# Tuning a minibinder against a bacterial tyrosine phosphatase

The target is a protein-tyrosine-phosphatase from Flavobacteriales, or possibly one domain of it. Its binding site, formed largely by loops, mixes histidines and charged residues with hydrophobic patches.

Target sequence: MLSIFKSKPELVNLIPNDFVDIHSHILPGIDDGAKNINDSNYLLNSMKNMGFKKVITTPHTMKNVWNNTSETIQNSRKIIETELAELHQTLNLQAASEYFIDEHFVELFKTQPLLTLKDNYVLVEMSYLNPPIPLHEYLFELQLAGYQPILAHPERYVYYHHNFNDYEKLKKMGCYFQVNLLSTVGYYGKDVAIAADKLLQADMINFAGSDIHHKQHIDSFKRKTVIKSNKQLEKVIENNQFFK

The starting design is a helical minibinder of 94 residues: GKISEKEKKNLKKVVKQILESKKDKKEVKDAILEMIKDEDDEDFFEKNKAAKKLLKVVKSGDFDEDDVTDALADVYDEEGEKFVLKILRGLANY

Backbone model:
């Protein structure tokens, strides 16, 4: 039977029963994700039902937009531990952060320890409009401080879509890459899906993340993938076992 | 400071991706309305002339990517990049 007659898989069917998610916004009232405990309850139950076994949630830390600290993040996680204790335990809920790379982030990690996903691995993101001008210096300083950067959703940075060599430069600077799962179903648009497919095909993606904020993200896991690199995606999803 | 021509070009690409990802223009309006349910965001949209203009543009239902891009460029000029990024995240993730 020719493979050209098979439909592409629904994304939810690529999620194993032991999936460890490393990128989401499910803590109540702390960023642009869950607004309250009821939202958190819905999202966590949905993640459990899709096969997530462990969740390391990553609210934004971005000076002057989401002024989170290790304390505000852990206090919000403790609300889940108290109010949604069964879900907290079942999903082995932990909290890190998605840190915006700017001069304030550099000041932060020079004076305080960062919330890591595991060991020294730190989830970071950049402006959608431009990479920071001193990006090389910032990434060097972060690594000199002992951290391993994981760049979130590299496929979403439009300024790299027509210069694939810039992604190679980021890898050479020491970045690991985390693809957003919903990029592979076209949730963020066709150009983002194309970039995700190219990065997967080039074996440049290390990890996957849900980047779940709300119900529409949950619902979109039922969509079929629109990429060719489904085998590479499955391998990347398996790599998340590093964070178990 | 003022948005650069390079930044505005990238902003237009991001706006294009967002608009392509939404079912219709009503969904864009709903995303903005959802953002202003947060007290801090509601205050921003009440006090900021450029943000009010963006809301008016999306409520009209008769806008294109240039209309949204121009309004967000005005927000950039008035309030800076980080507030534009917050709005873009709210739109993209809705």
């Amino acid at each position: 039977m020719l493979s050209i007659f098979k439909s592409k898989p629904e994304l939810v069917n690529l999620i194993p029963n032991d999936f460890v998610d490393i990128h989401s916004h499910i803590l109540p009232g702390i960023d642009d994700g869950a607004k309250n405990i009821n939202d958190s309850n819905y999202l966590l139950n949905s993640m459990k039902n899709m096969g997530f076994k462990k969740v390391i949630t990553t609210p934004h830390t971005m000076k002057n937009v989401w002024n989170n600290t290790s304390e505000t993040i852990q206090n919000s996680r403790k609300i889940i531990e108290t109010e949604l204790a069964e879900l907290h335990q079942t999903l082995n809920l932990q909290a890190a952060s998605e840190y915006f790379i700017d001069e304030h982030f550099v000041e932060l990690f020079k004076t305080q320890p960062l919330l890591t996903l595991k060991d020294n691995y730190v989830l970071v993101e950049m402006s959608y409009l431009n990479p920071p001008i001193p990006l090389h210096e910032y990434l060097f300083e972060l690594q000199l401080a002992g951290y391993q950067p994981i760049l979130a959703h590299p496929e979403r940075y439009v300024y790299y879509h027509h210069n694939f060599n810039d992604y190679e430069k980021l890898k050479k600077m020491g970045c690991y890459f985390q693809v957003n799962l919903l990029s592979t179903v076209g949730y963020y648009g066709k150009d983002v899906a194309i970039a995700a497919d190219k990065l997967l095909q080039a074996d440049m993606i290390n990890f996957a993340g849900s980047d779940i904020h709300h119900k529409q993200h949950i619902d979109s896991f039922k969509r079929k993938t629109v990429i060719k690199s489904n085998k590479q995606l499955e391998k990347v999803i398996e790599n998340n076992q590093f964070f178990k | 400071g003022k948005i650069s021509e390079k930044e505005k070009k990238n902003l237009k690409k991001v706006v294009k991706q967002i608009l392509e990802s939404k079912k219709d223009k009503k969904e864009v309006k709903d995303a903005i309305l959802e953002m202003i349910k947060d007290e801090d965001d509601e205050d921003f949209f009440e006090k900021n002339k450029a943000a009010k203009k963006l809301l008016k543009v999306v409520k009209s239902g008769d806008f294109d990517e240039d209309d949204v891009t121009d309004a967000l460029a005005d927000v950039y000029d008035e309030e800076g990049e980080k507030f534009v990024l917050k709005i873009l995240r709210g739109l993209a993730n809705y």

Every structure here, and every verdict on whether binding rises, falls or holds, is computed rather than measured. Each mutant is built from and compared with the working design, meaning the best one so far.

## L85M/Y94T

In the binder, Leu85 of helix 6 nestles among target Met62, Phe100, Ser127, Tyr128 and Leu129, while the backbone of terminal Tyr94 hydrogen-bonds to target Tyr187. What do methionine and threonine do here?

Predicted binding is about the same, so the starting design stays. Met85 keeps only Ser127 and Tyr128, and Thr94 loses the hydrogen bond. A new contact between binder Asn93 and target His214 may compensate.

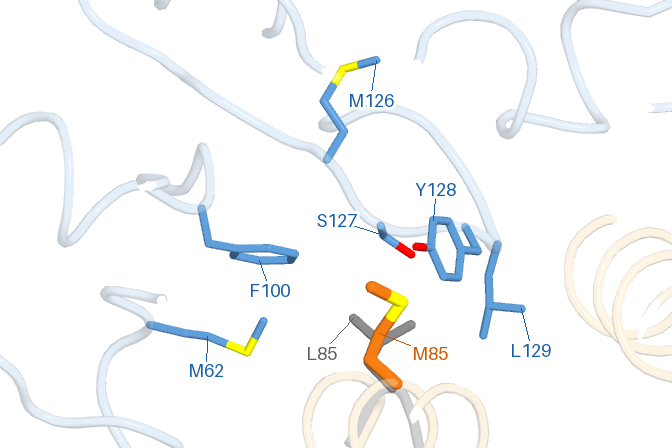
L85M near target Phe100 and Tyr128, with the old side chain gray, the new one orange and target residues blue. Each close-up shows one of several predicted models, with close polar atoms joined by dashes; only those that persist from model to model count as bonds in the text.

## K6F/K13R

On binder helix 1, Lys6 grazes target Asn130 and Lys13 rests against target Val158. Do phenylalanine and arginine make a difference?

The score hardly moves, and neither is kept. Phe6 leans on Asn130, and Arg13 adds hydrogen bonds to target His162 and the Val158 backbone, so extra contacts need not improve a prediction.

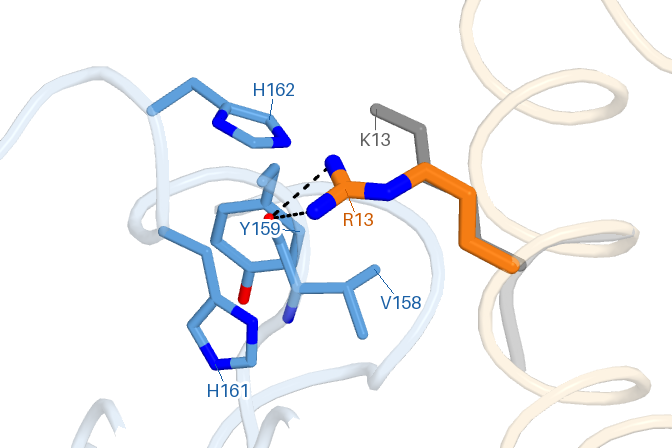
K13R beside target Val158 and His162.

## N10T/S21L

Binder Asn10 hydrogen-bonds to target Asn130 and the Leu129 backbone, while Ser21, farther along helix 1, skims the target's Tyr187 to Gly189 loop. How do threonine and leucine fare?

The mutant is predicted to bind worse. Leu21 meets target Tyr188 and Gly189, but Thr10 touches Leu129 without either hydrogen bond. That loss may outweigh the added packing.

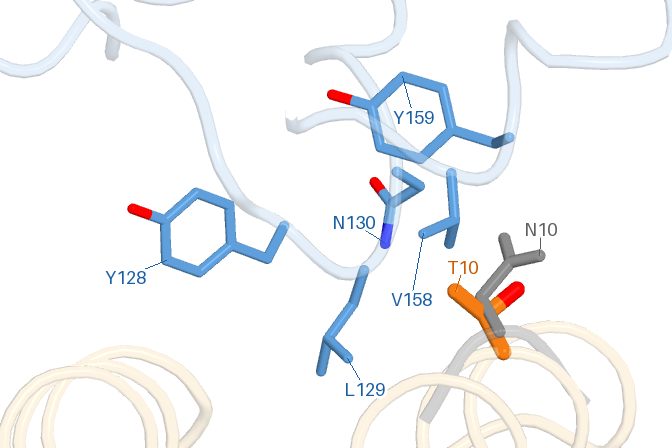
N10T near target Leu129 and Asn130.

## N93A

Asn93, in binder helix 6, hydrogen-bonds to target His213 and, through its backbone, to His214 and His217. What happens with alanine?

It is inferior by the score. Ala93 only rests against His213, and the bond from binder Tyr94 to target Tyr187 also disappears. A suitable polar side chain probably helps position this end of the binder.

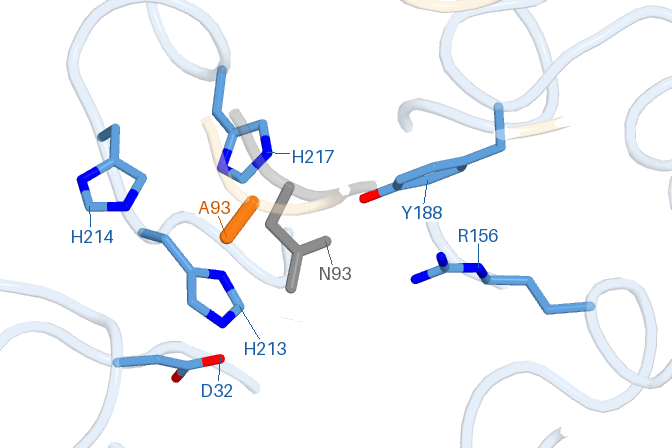
N93A among target His213, His214 and His217.

## K13M/E27D/L85K/R89W

Binder Lys13 touches target Val158, Glu27 bonds to target Gln216, and Leu85 covers the patch around target Phe100. Binder Arg89 lies against target His60 and Trp66 and pairs with Glu125. What follows from changing all four?

Predicted binding is far worse, and the binder cannot be placed reliably. Plausible causes are a charge in the hydrophobic patch and a bulky ring that cannot form a salt bridge.

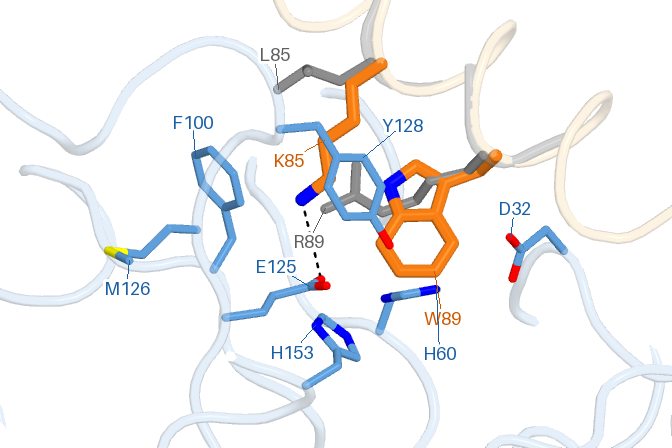
R89W and L85K with target His60, Phe100 and Glu125.

## E39Q/N93D

Glu39 in binder helix 2 has no lasting target contact, while Asn93 sits among the target's histidines. What if the first loses a negative charge and the second gains one?

The pair is predicted to stabilize the complex and enters the working design. Asp93 forms a salt bridge with target Arg156, and its backbone bonds to Tyr187, His214 and His217. This may outweigh repulsion from nearby target Asp32. Gln39 still lacks a steady partner, though its contribution is not tested separately.

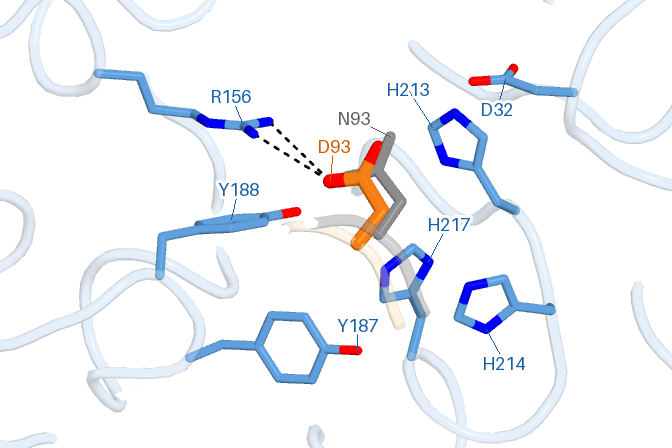
N93D near target Asp32, Arg156 and His217.

## E7I/N10Y

In binder helix 1, Glu7 now hydrogen-bonds to target Asn130, and Asn10 to the backbone of target Leu129. How do more hydrophobic side chains compare?

This mutant is inferior by the score. Ile7 contacts Leu129 and Asn130, and Tyr10 spreads over target Leu129, Val158 and Tyr159. The packing apparently fails to repay the lost hydrogen bonds.

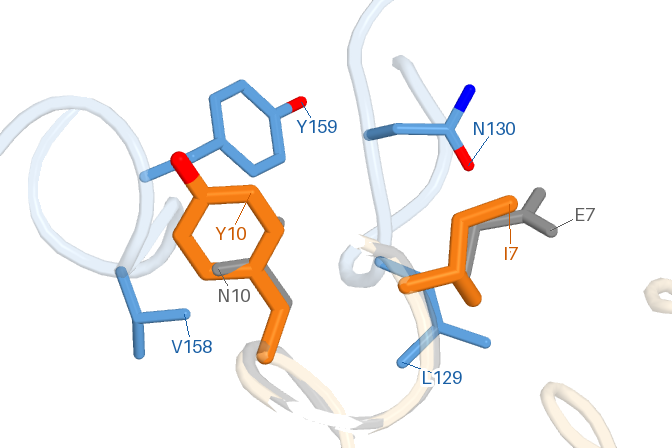
N10Y and E7I beside target Leu129, Asn130 and Tyr159.

## Q17N/S21G

Binder Gln17 lightly brushes the surface around target Val192, and Ser21 the loop around target Gly189. What comes of shortening both helix 1 residues?

The mutant is predicted to bind far worse. Asn17 and Gly21 remain marginal contacts, and binder Lys16 even gains a salt bridge to target Asp191. Glycine can weaken a helix, but the contacts do not explain the drop.

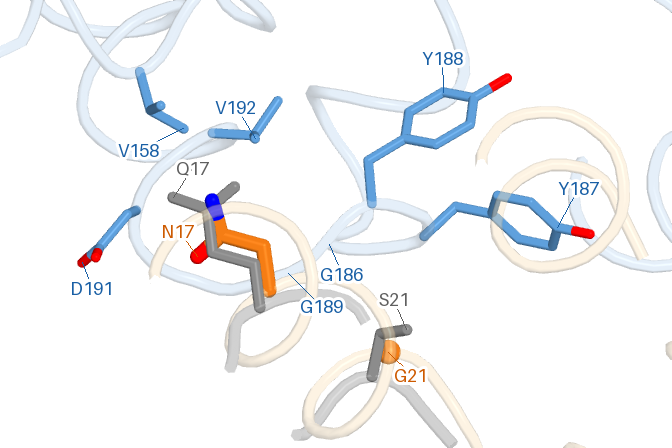
Q17N and S21G near target Gly189 and Val192.

## E7N/K82Y/D93W/Y94L

Lys82 in binder helix 6 lies across target Met62, Val65 and Phe100, bonding to the Lys63 backbone and pairing with Asp102. Binder Glu7, Asp93 and Tyr94 engage target Asn130, Arg156 and Tyr187, respectively. How does replacing them all turn out?

It is predicted to destabilize the complex greatly. Asn7 still bonds to Asn130 and Tyr82 hydrogen-bonds to Asp102, but Trp93 holds only target His214, which Leu94 scarcely reaches. Losing the salt bridges at 82 and 93 is a likely cost.

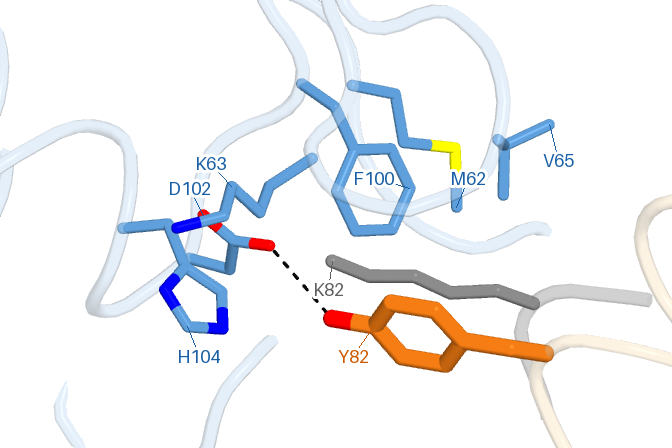
K82Y beside target Met62, Val65 and Asp102.

## E34W/D93L

Glu34 in binder helix 2 just reaches target Lys35, and Asp93 pairs with target Arg156. What if both acids become hydrophobic?

The result is far inferior by the score. Trp34 finds no steady partner, while Leu93 fits against target Asp32, His213 and His214 without the salt bridge. This pocket seems to favor polar interactions over packing alone.

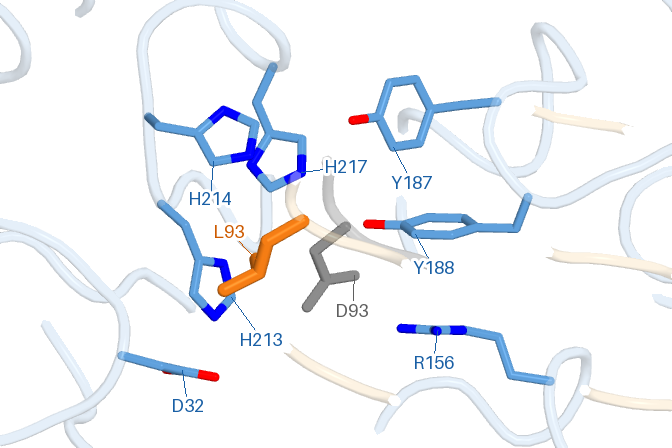
D93L among target Asp32, Arg156 and His213.

## L11D/K86E/L88M/D93N

Binder Leu11 contacts target Leu129, which Leu88 also grazes. Binder Lys86 lies along target Val65 and Trp66, and Asp93 pairs with target Arg156. What do two new acids, a methionine and a return to asparagine bring?

Binding is predicted to be much worse, with no dependable model of the complex. Acids beside hydrophobic surfaces may be costly, and Asn93 cannot form the salt bridge.

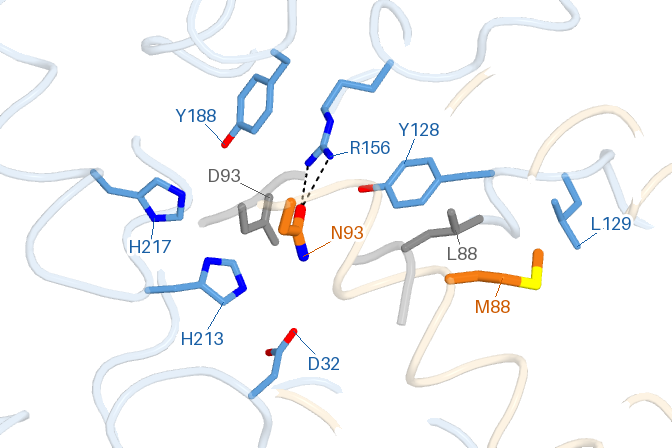
D93N and L88M with target Leu129 and Arg156.

## E7L/A92Y/D93S/Y94Q

Binder Glu7 bonds to target Asn130. At the binder's other end, Ala92 sits just within reach of target Arg156, Tyr187 and Tyr188, Asp93 pairs with that arginine, and Tyr94 bonds to Tyr187. How does reworking both ends fare?

It is far inferior by the score, and the binder's placement is uncertain. Crowding by Tyr92 and the loss of both acids are possible reasons.

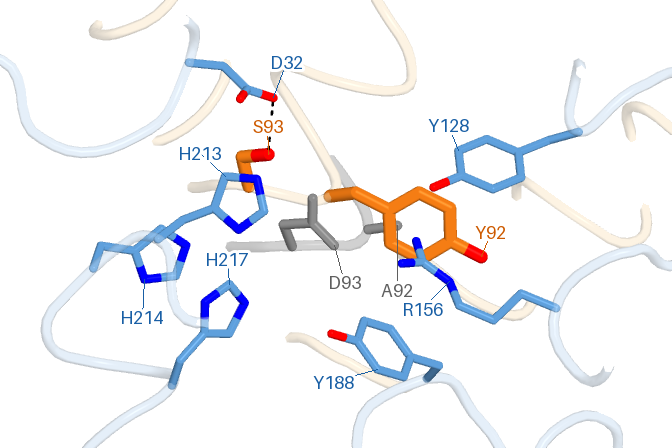
D93S and A92Y with target Arg156 and Tyr188.

## Y94K

The binder's last residue, Tyr94, bonds to target Tyr187 through its backbone. Does the side chain matter?

Lysine is predicted to destabilize the complex. It loses that bond and only skirts target His214 and Gln216. Since threonine also lost the bond in a mutant that scored level, the positive charge may be the problem.

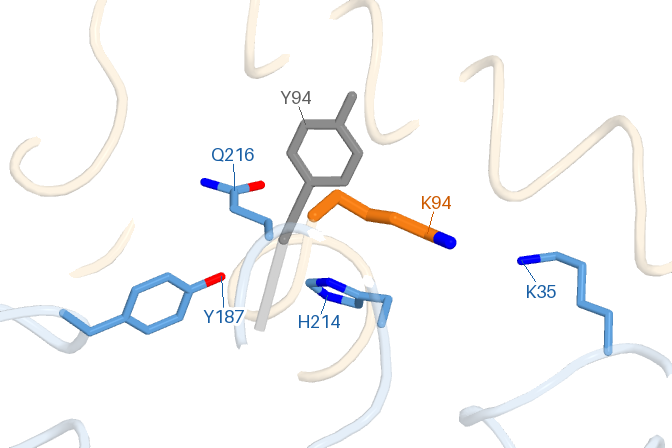
Y94K near target Tyr187, His214 and Gln216.

## V58I/R89K

Val58 in binder helix 4 makes no steady target contact, while Arg89 meets target His60, Trp66 and Glu125. What do two conservative swaps do?

The mutant is predicted to bind far better and becomes the working design. Lys89 retains those contacts, including the Glu125 salt bridge, and adds target Tyr128. The slimmer cation may fit better between aromatic rings, though Ile58, still off the interface, could help the binder's own packing.

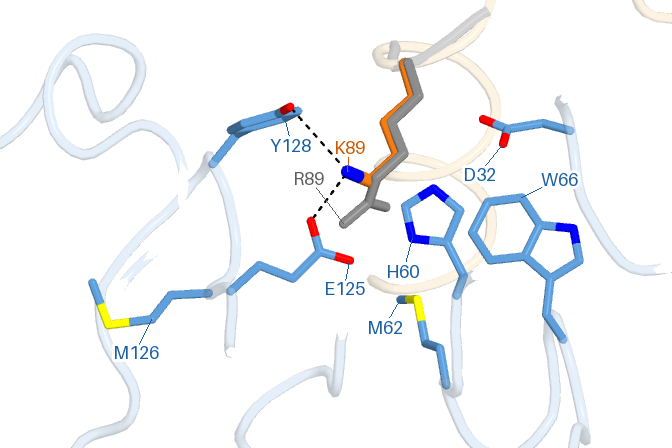
R89K among target His60, Trp66, Glu125 and Tyr128.

## K82F/L85Y

Binder Lys82 and Leu85 share the patch around target Met62 and Phe100, with the lysine also paired to target Asp102. Do aromatic rings suit it?

They are predicted to destabilize the complex severely. Phe82 keeps only Met62. Tyr85 packs broadly and hydrogen-bonds to target Glu125, while binder Lys89 switches from Glu125 to target Asp32. The tyrosine may be competing for the lysine's partner, compounding the loss of Asp102.

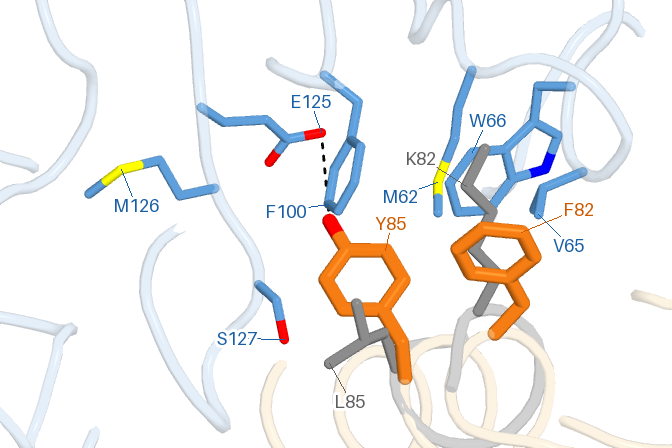
L85Y and K82F near target Met62, Phe100 and Glu125.

## K13E/Q17N

On binder helix 1, Lys13 rests on target Val158 and Gln17 hovers near target Asp191 and Val192. What follows a charge reversal and a shorter amide?

Predicted binding is essentially unchanged, so the working design stays. Glu13 bonds to target His162 but approaches the like-charged Asp191, which binder Lys16 now pairs with. Asn17 remains peripheral. Gains and costs may cancel.

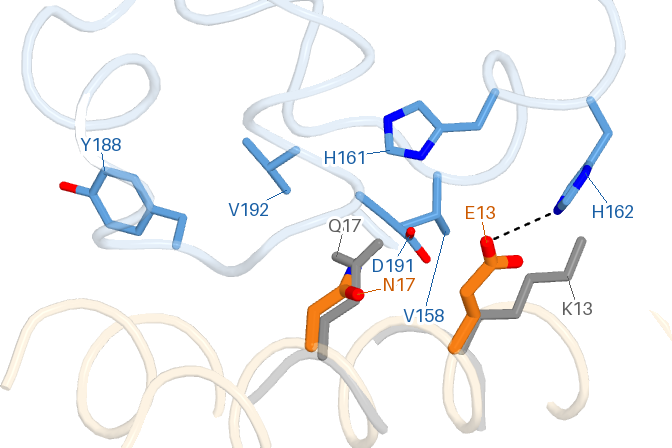
Q17N and K13E near target Val158, His162 and Asp191.

## Q17N/E20D/S21G/F83A

Binder Gln17 and Ser21 make only glancing contact around target Tyr188, while Glu20 in helix 1 and Phe83 in helix 6 have no steady target partner. What if all four shrink?

The mutant is superior by the score and is carried forward. Asn17 settles against target Val192, and Asp20 meets target Gly189 and Lys190, bonding to the latter's backbone. Gly21 stays marginal, while binder Val14 and Lys16 engage target Tyr128 and Asp191, respectively.

Shorter side chains may let helix 1 sit closer. Yet Q17N/S21G alone scored far worse in an earlier working design, so the effect appears to depend on the surrounding sequence.

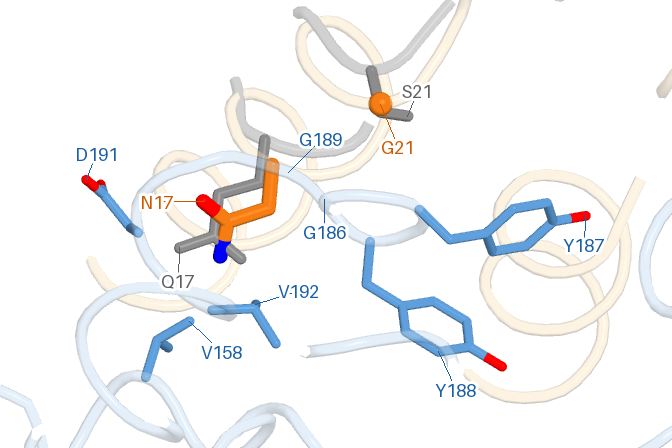
Q17N and S21G beside target Tyr188, Gly189 and Val192.

## D41L

Asp41 in binder helix 3 has no persistent contact with the target. Does leucine there change anything?

It is predicted to stabilize the complex and is kept. Leu41 also stays off the interface, but binder Asp38 pairs with target Lys35, and binder Gln39 meets target Asp32. Meanwhile, binder Leu85 loses target Leu129, and binder Asp93 loses its bonds to target Arg156 and Tyr187. The effect is probably indirect, and these mixed changes do not clearly explain it.

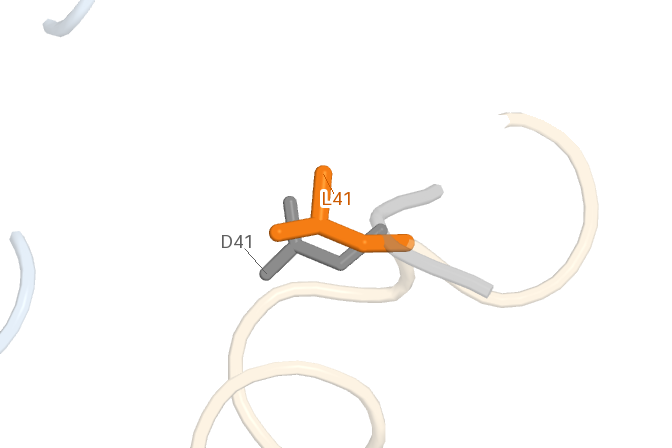
D41L, with no target residue close enough to draw.

## The resulting design

The best design carries Q17N/E20D/S21G/E39Q/D41L/V58I/F83A/R89K/N93D. It is predicted to bind far better than the start, with a confidently modelled interface.

Its sequence is: GKISEKEKKNLKKVVKNILDGKKDKKEVKDAILEMIKDQDLEDFFEKNKAAKKLLKVIKSGDFDEDDVTDALADVYDEEGEKAVLKILKGLADY

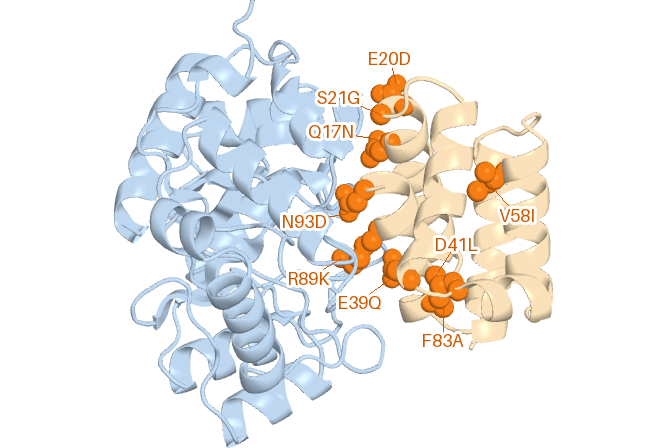
The final complex, with the target pale blue, the binder pale orange and side chains that differ from the start as orange spheres.

## What this target wants

The predictions favor an interface centered on binder helix 6. Lysines at 82 and 89 lay their hydrocarbon stems against the target and pair with its Asp102 and Glu125. Between them, binder Lys86 covers target Val65 and Trp66, and position 85 suits leucine, with methionine apparently tolerated. Mutants with aromatics at 82, 85 or 89, lysine at 85 or glutamate at 86 score far worse, though each carries other changes too.

At binder position 93, the predictions favor a small polar residue among the target's histidines, preferably aspartate, even though its salt bridge to target Arg156 is absent from the final model. Hydrophobic residues there and lysine at 94 are best avoided.

Along binder helix 1, the favored pattern is hydrogen-bonding side chains at 7 and 10, hydrophobic ones at 11 and 14, and lysine at 16 facing target Asp191. Short residues at 17, 20 and 21 are supported only as a set, together with Ala83. Away from the interface, leucine is favored over aspartate at binder position 41, so even a residue that does not touch the target can shift predicted binding.